Student: How can a small protein hold on to a site where greasy side chains lie among backbone groups that need hydrogen bonds and charges that prefer water? The target is a class I SAM-dependent methyltransferase from Brevibacillus centrosporus.

Target sequence: MFNESSFTIPTAHLTSGTVYALDMEPQILSLLQEKVQREGLENVTYVEGIIEDIPLPNEAVRNVITSLVLHEVETLAKGLQETHRVLMPGGTSFCLEWGKKTTEQGPPLHHRIASDELEEQMKKEGFEVITRDYPTESHYILIVQKNRSQ

Starting minibinder: MTREERKESVKRELRAKYKAIREKAKENGLSTKQYLALLKYKSIEQLFKLFPDSDDDEVLIIENLEQ

Co-folded model of the target and the binder:
């Protein structure tokens, strides 16, 4: 069915490097694994965890993708700090989120993070904002880069 | 097949899937899952602009697969 809502499979096609798929629920990871296996992909590693405590070493990845999850993080600052920690210098974090405005669909307004607020928090955590995009009336994309520490 | 040819093939396939998802969402009203699928494919196109031309980048993905 064309409804598959995953960044994992397209990304695994684009790189031969390891794609780490992190989720706190093992049932979700098991369903994803079935889909990945049907695609014949062998470069996905499934990681049980939460964004506030990512079980990867410092500077383990070049890119991080978060999709519609940051508004559910209990401690946003901790999640952003962990994202920064696991990125290589010069690496990027791609964030897709709901805009903070009333809409007919989506999470409750008080869970949403305004794009200006997320941008401010990203700057505090050592990121530079590279791109802002608004793919729909209800969503925004921020792409941020970890400063090179030289 | 070269790395560049592989990347272009994936981009073409994703663009075709993106168009089909968008058209279907318009025809039948939007479920949260269908709308999210559309957004993810558009977001993948944006990533192509920022991905280095390295074939071996490591990527961490954290995504909501249930909504």
């Amino acid at each position: 069915m064309f409804n598959e809502s995953s960044f994992t499979i397209p990304t695994a096609h684009l790189t031969s490097g390891t794609v780490y798929a992190l989720d706190m629920e093992p049932q979700i990871l098991s369903l994803l694994q079935e889909k990945v296996q049907r695609e014949g992909l062998e470069n996905v590693t499934y990681v049980e965890g939460i964004i506030e405590d990512i079980p990867l070493p410092n500077e383990a990845v070049r890119n991080v993708i978060t999709s519609l999850v940051l508004h559910e993080v209990e401690t946003l600052a901790k999640g952003l700090q962990e994202t920064h920690r696991v990125l290589m210098p010069g690496g990027t974090s791609f964030c897709l989120e709901w805009g903070k405005k009333t809409t007919e669909q989506g999470p409750p307004l008080h869970h949403r993070i305004a794009s200006d607020e997320l941008e401010e928090q990203m700057k505090k955590e050592g990121f530079e904002v590279i791109t802002r995009d608004y793919p729909t009336e209800s969503h925004y994309i921020l792409i941020v880069q970890k400063n090179r520490s030289q | 097949m070269t790395r560049e040819e592989r990347k272009e093939s994936v981009k073409r396939e994703l663009r075709a899937k993106y168009k089909a998802i968008r058209e279907k969402a318009k025809e039948n009203g939007l479920s949260t899952k269908q709308y999210l699928a559309l957004l993810k494919y558009k977001s993948i196109e944006q990533l192509f602009k920022l991905f280095p031309d390295s074939d071996d980048d490591e990527v961490l993905i954290i995504e909501n697969l249930e909504q």

Tutor: It has to replace the water it displaces with suitable partners. The starting binder pairs its strand with target backbone on both sides and lays its second helix across a largely nonpolar surface. All structures and outcomes here are computed, and none comes from an assay. Each variant is compared with the template, meaning the best design so far.

Student: Is the Leu65Pro variant predicted to bind more tightly than the template?

Tutor: No, just as tightly. Leu65, in the binder's tail, rests against target Ser6 and Ile28, whereas proline touches Glu4. Those leucine contacts seem dispensable, and the starting design remains the template.

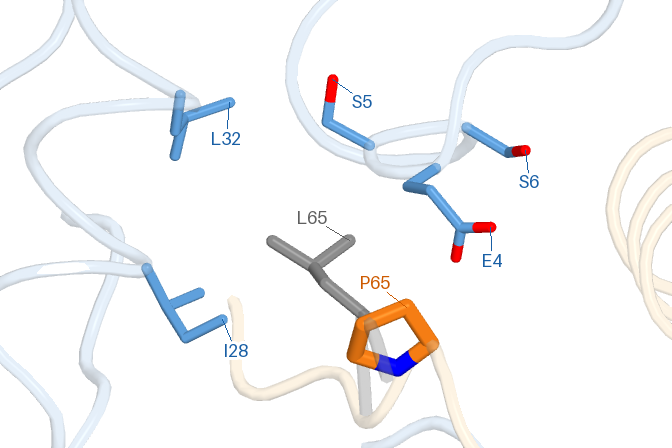
Leu65Pro near target Glu4, Ser6 and Ile28, with the old side chain gray, the new one orange and target residues blue. Only one of the repeated predictions is pictured each time, with dashes for its possible hydrogen bonds; the description keeps to bonds found in a majority of the models.

Student: Is predicted binding lost with Phe51Ala?

Tutor: No, it's preserved. This binder loop residue loses its contact with target Asn63, and binder Asn64 loses a hydrogen bond to target Glu72. A ring lying against a polar side chain may contribute little. The template keeps phenylalanine.

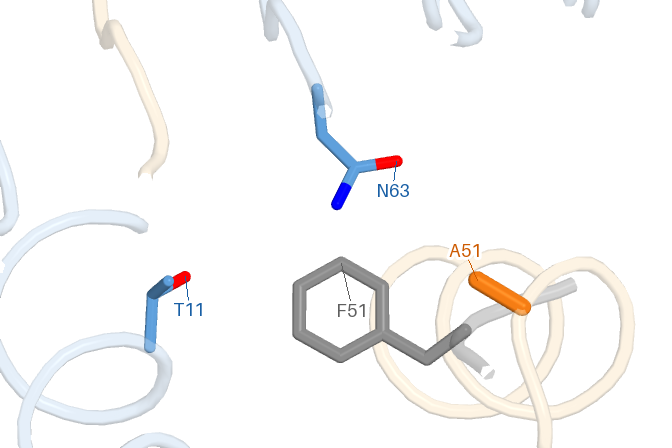
Phe51Ala beside target Thr11 and Asn63.

Student: Would Leu60Trp be expected to raise or lower binding?

Tutor: Lower it, most likely. Leu60, on the binder's strand, nestles among target Tyr20, Ile54, Leu56, Val61 and Val64, while its backbone pairs with target Asn63 and Ile65. With tryptophan, no reliable bound arrangement emerges, so there are no new contacts to inspect. The bulky ring plausibly cannot fit without disturbing the pairing. Leucine stays.

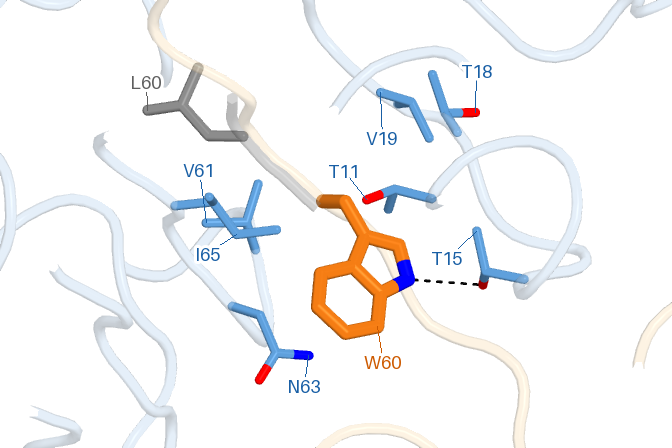
Leu60Trp with target Val19, Val61, Asn63 and Ile65.

Student: Does Ser43Tyr give tighter binding in the model?

Tutor: No, about the same. Ser43, on the binder's second helix, touches target Phe7 and Phe94. Tyrosine keeps Phe94, reaches Ile141 and hydrogen-bonds to Asp133, but gives up Phe7. Binder Tyr35 also leaves target His139, so gains and losses may cancel. The change is not kept.

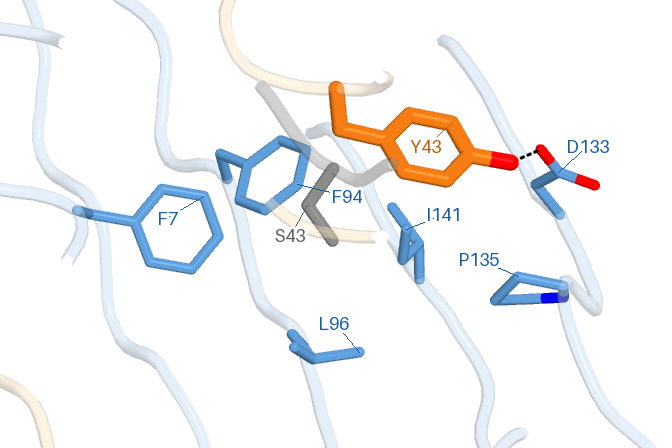
Ser43Tyr among target Phe7, Phe94, Asp133 and Ile141.

Student: Does Ile21Val cost any predicted binding?

Tutor: No, it holds steady. Ile21, in the binder's first helix, has no lasting contact with the target, and valine only grazes target Met1 and Glu4. Trimming a carbon this far out seems to matter little, and the template is unchanged.

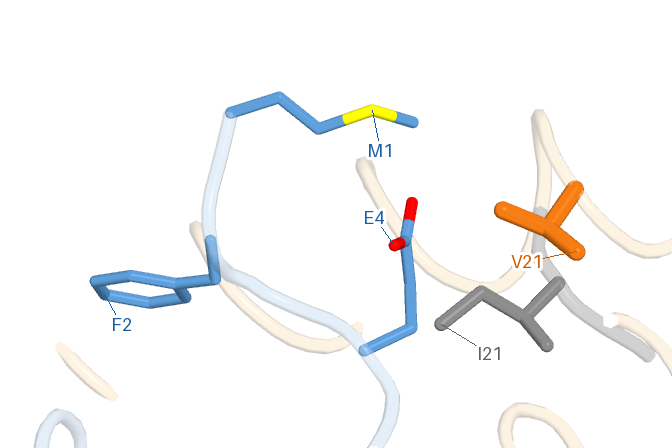
Ile21Val near target Met1, Phe2 and Glu4.

Student: Which way would Gln46Ile be expected to move binding?

Tutor: Up, most likely. Gln46, on the binder's second helix, hydrogen-bonds to target Asp133. Isoleucine gives up that bond and lies against both Asp133 and Ile141, while binder Leu50 gains contact with target Phe94. Nonpolar packing may be worth more here than a hydrogen bond that water can also supply. This variant becomes the template.

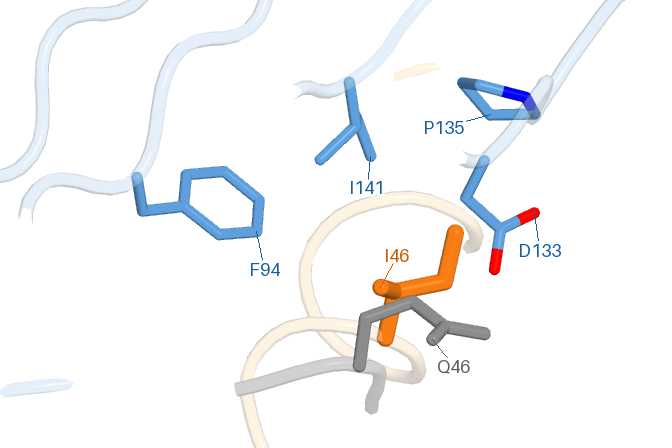
Gln46Ile with target Phe94, Asp133 and Ile141.

Student: Is Glu58Asp predicted to bind more tightly than this new template?

Tutor: No, just as tightly. At the start of the binder's strand, either acid touches target Val61 and pairs through its backbone with Arg62. Aspartate loses the pairing with target Asn63 but hydrogen-bonds to the backbone of Thr18, apparently an even trade. Glutamate stays.

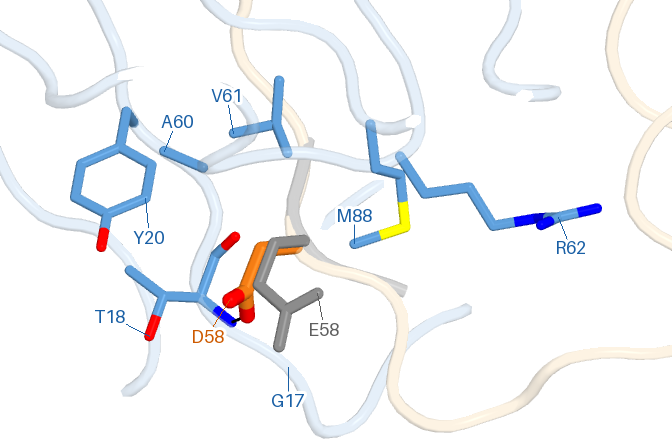
Glu58Asp beside target Thr18, Val61 and Arg62.

Student: Is modelled binding lost with Ile61Val?

Tutor: No, it's preserved. Binder Ile61 contacts target Phe7, Thr8, Thr11, Val19 and Ile65, and valine retains only Thr8 and Ile65. However, backbone pairing with target Tyr20 and Leu22 survives. Both side chains branch close to the backbone, which suits a strand and may explain the tolerance. The template keeps isoleucine.

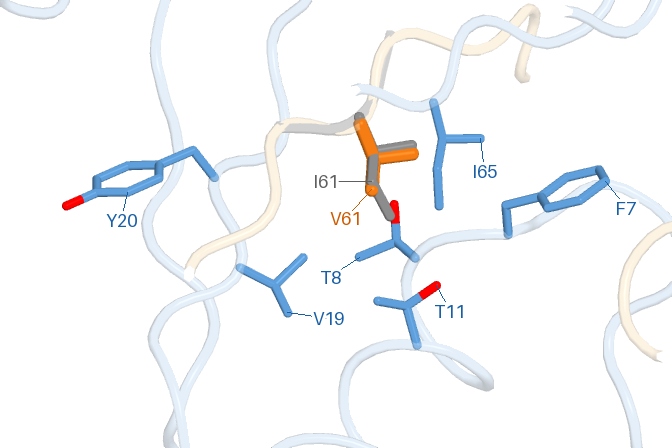
Ile61Val among target Phe7, Thr8, Thr11, Val19 and Ile65.

Student: Would Tyr35Thr be expected to raise or lower binding?

Tutor: Neither; it would likely leave binding unchanged. Tyr35, on the binder's second helix, leans on target His139, while the shorter threonine finds no consistent partner. The ring's contact appears optional, and the change is set aside.

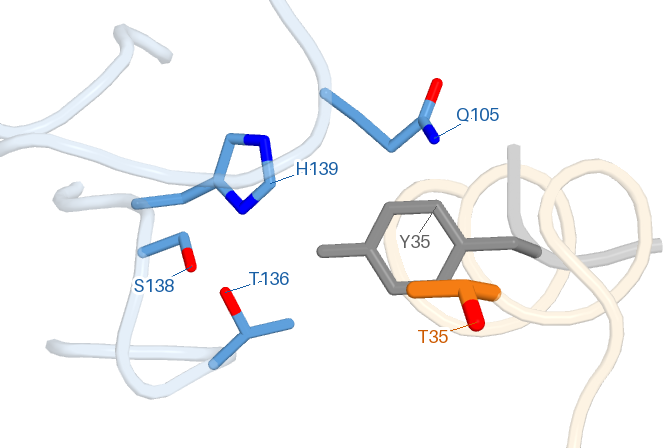
Tyr35Thr near target Thr136 and His139.

Student: Does the Leu60Ile variant bind more tightly, by prediction?

Tutor: No, equally tightly. Isoleucine loses target Ile54 but keeps Tyr20, Leu22, Leu56, Val61 and Val64, along with the backbone pairing. Taken with the tryptophan result, this suggests a pocket that accepts different branching at about leucine's size. Leucine is retained.

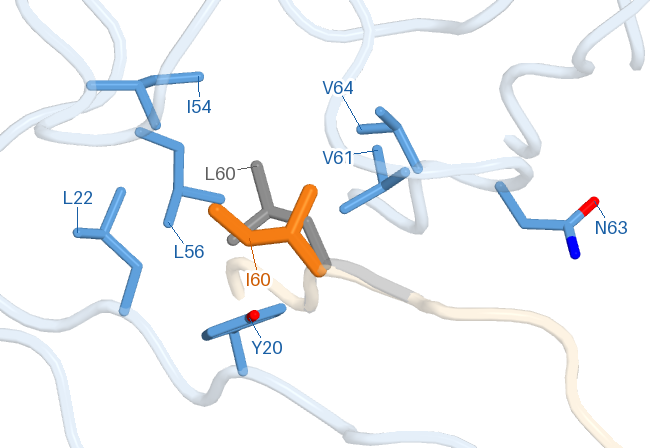
Leu60Ile among target Tyr20, Leu22, Ile54, Leu56, Val61 and Val64.

Student: Does predicted binding suffer with Leu65Phe?

Tutor: No, it's maintained. In the present template, binder Leu65 touches target Ser6, Ile28 and Leu32. Phenylalanine keeps the two nonpolar partners and drops Ser6. The larger ring seems to find room without adding useful packing, so it is not adopted.

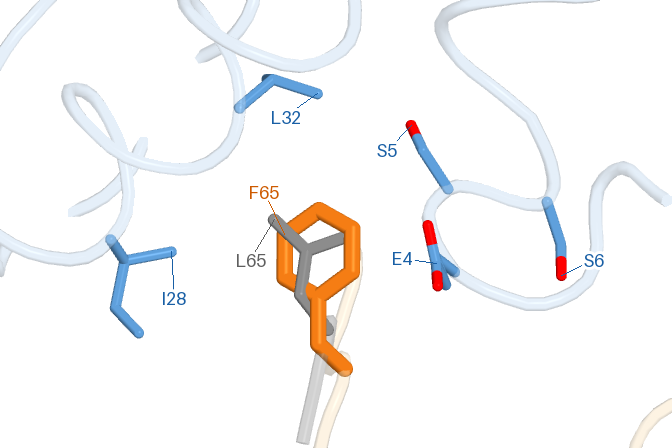
Leu65Phe beside target Ser6, Ile28 and Leu32.

Student: Should we expect Leu50Ser to raise binding or lower it?

Tutor: Neither, most likely. Leu50, late in the binder's second helix, sits against target Phe94 and Ile143, and serine merely brushes Ile143. Removing nonpolar packing usually carries a cost, and the contacts don't explain why none appears here. The template keeps leucine.

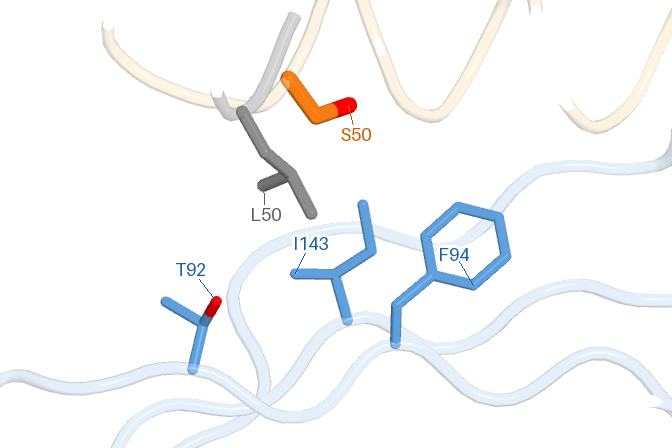
Leu50Ser with target Phe94 and Ile143.

Student: Is Leu65Tyr predicted to tighten binding?

Tutor: No, it comes out level. Tyrosine keeps target Ile28 and Leu32, loses Ser6 and adds a hydrogen bond to Thr8. With proline, phenylalanine and tyrosine all matching leucine, this part of the binder's tail looks permissive. Leucine stays.

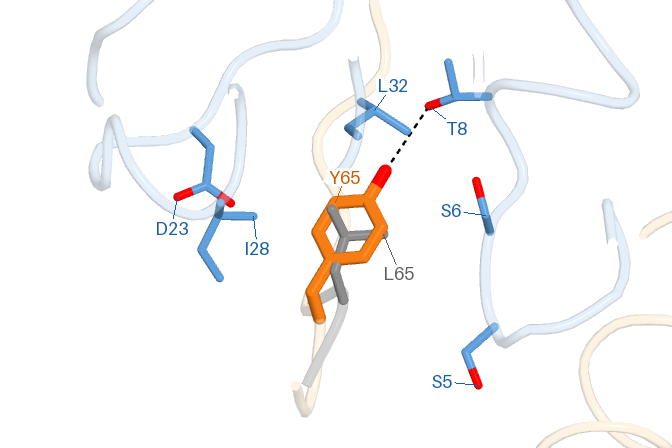
Leu65Tyr near target Thr8, Ile28 and Leu32.

Student: Is binding lost in the model with Tyr41Phe?

Tutor: No, it's preserved. Tyr41, on the binder's second helix, touches target Glu4. Without the hydroxyl, the ring has no persistent target contact, which suggests that this touch near the target's chain end adds little. The template is unchanged.

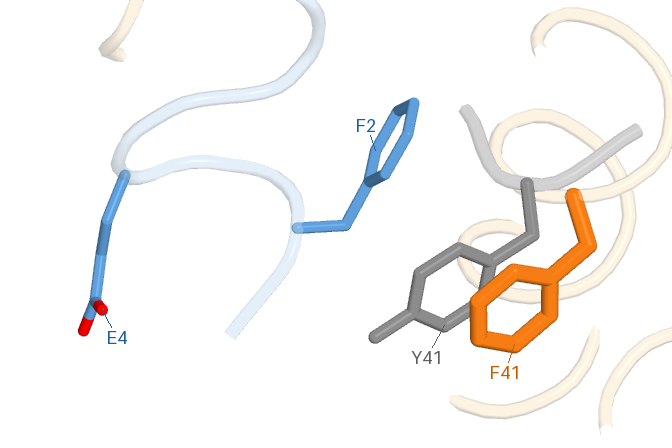
Tyr41Phe beside target Phe2 and Glu4.

Student: Would Asp55Val be expected to raise or lower binding?

Tutor: Raise it, most likely. Asp55, in the loop before the binder's strand, uses its backbone to hydrogen-bond with target Thr15 and Ser16. Valine keeps these bonds except the one to the Ser16 side chain.

The binder also shifts, and its first helix finds new partners. Binder Lys7 forms a salt bridge with target Glu128, binder Leu14 meets target Thr131, and binder Tyr18 meets target Asp133, while binder Val10 leaves target Phe2 and His13. Valine adds no packing of its own, so the benefit may come from this repositioning, perhaps through removing a charge from an acidic loop. The variant, which also carries Gln46Ile, becomes the template.

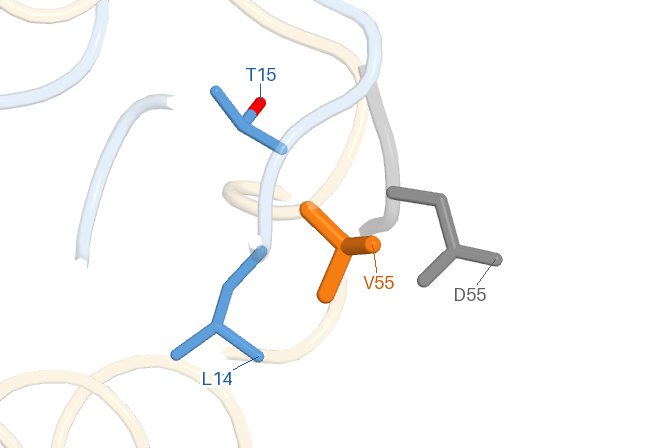
Asp55Val near target Leu14 and Thr15.

Student: Is the Leu36Met variant predicted to bind more tightly than that template?

Tutor: Yes, more tightly. Leu36, on the binder's second helix, only skims target Ser5 and His139. Methionine settles against target Leu96, and binder Leu47 gains contact with target Ile143. The longer, flexible side chain probably reaches nonpolar surface that branched leucine cannot. This change joins the template.

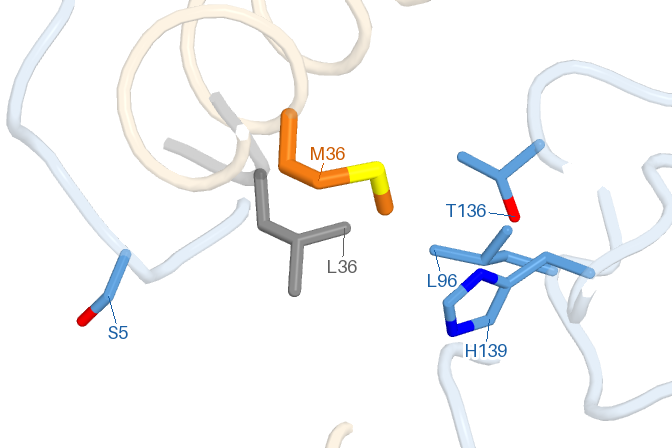
Leu36Met with target Ser5, Leu96 and His139.

Student: Is predicted binding lost with Asp57Gln?

Tutor: Yes, it declines sharply. Asp57, just before the binder's strand, forms a salt bridge with target Arg62. Neutral glutamine still touches Arg62 and keeps the backbone hydrogen bond to target Thr15, but cannot supply the charge pairing.

The binder shifts too, and its Arg3, Leu14 and Tyr18 lose target Glu128, Thr131 and Asp133, respectively. The salt bridge may therefore help hold the loop and first helix in place. Aspartate stays.

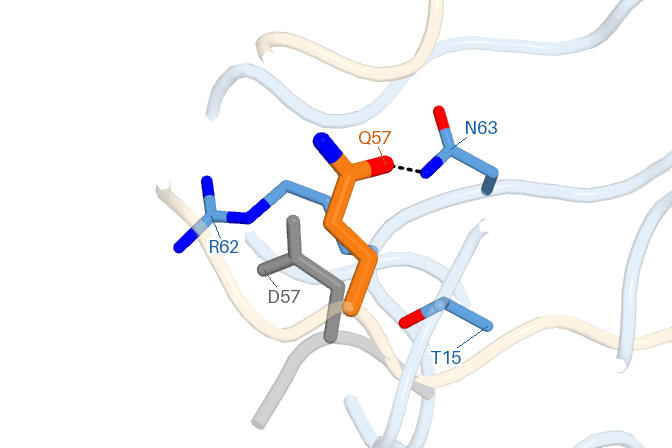
Asp57Gln beside target Thr15, Arg62 and Asn63.

Student: Which design is best overall?

Tutor: The one carrying Leu36Met/Gln46Ile/Asp55Val. It is predicted to bind far better than the start, with a confidently modelled interface. Neither Ile46 nor Val55 makes a steady target contact in this final model, so their benefit may be partly indirect.

Final sequence: MTREERKESVKRELRAKYKAIREKAKENGLSTKQYMALLKYKSIEILFKLFPDSVDDEVLIIENLEQ

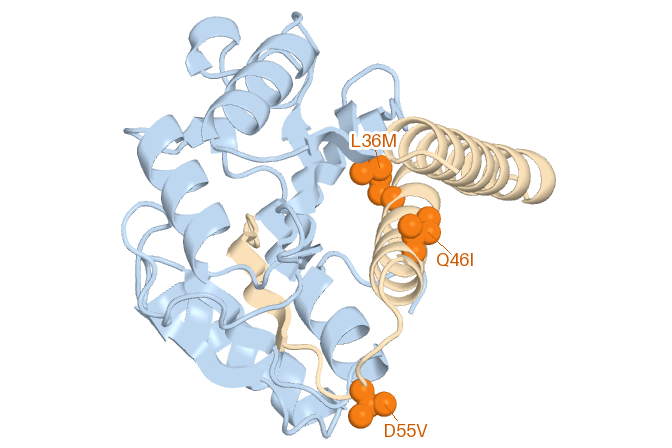
The whole final complex, with the target pale blue, the binder pale orange and side chains that differ from the start as orange spheres.

Student: What does this target want from a binder?

Tutor: The predictions favor a strand, binder residues 58 to 62, whose backbone pairs with target Thr18, Tyr20 and Leu22 on one side and Arg62, Asn63, Ile65 and Ser67 on the other. Binder positions 59 to 62 carry branched aliphatic side chains, with leucine or isoleucine suiting 60 and isoleucine or valine suiting 61.

On the second helix, they favor methionine at 36, reaching target Leu96, and isoleucine over glutamine at 46. Binder Ile44 and Leu47 also cover nonpolar surface around target Phe7 and Phe94, though neither is varied here. In the loop, they favor valine over aspartate at 55 and a negative charge at 57, facing target Arg62. The first helix adds salt bridges from binder Arg3 and Arg22 to target Glu128 and Asp133.

Binder positions 21, 35, 41, 43, 50, 51, 58 and 65 tolerate the changes tried, with no predicted gain. The things to avoid, by these predictions, are a ring as bulky as tryptophan at 60 and the loss of the charge at 57.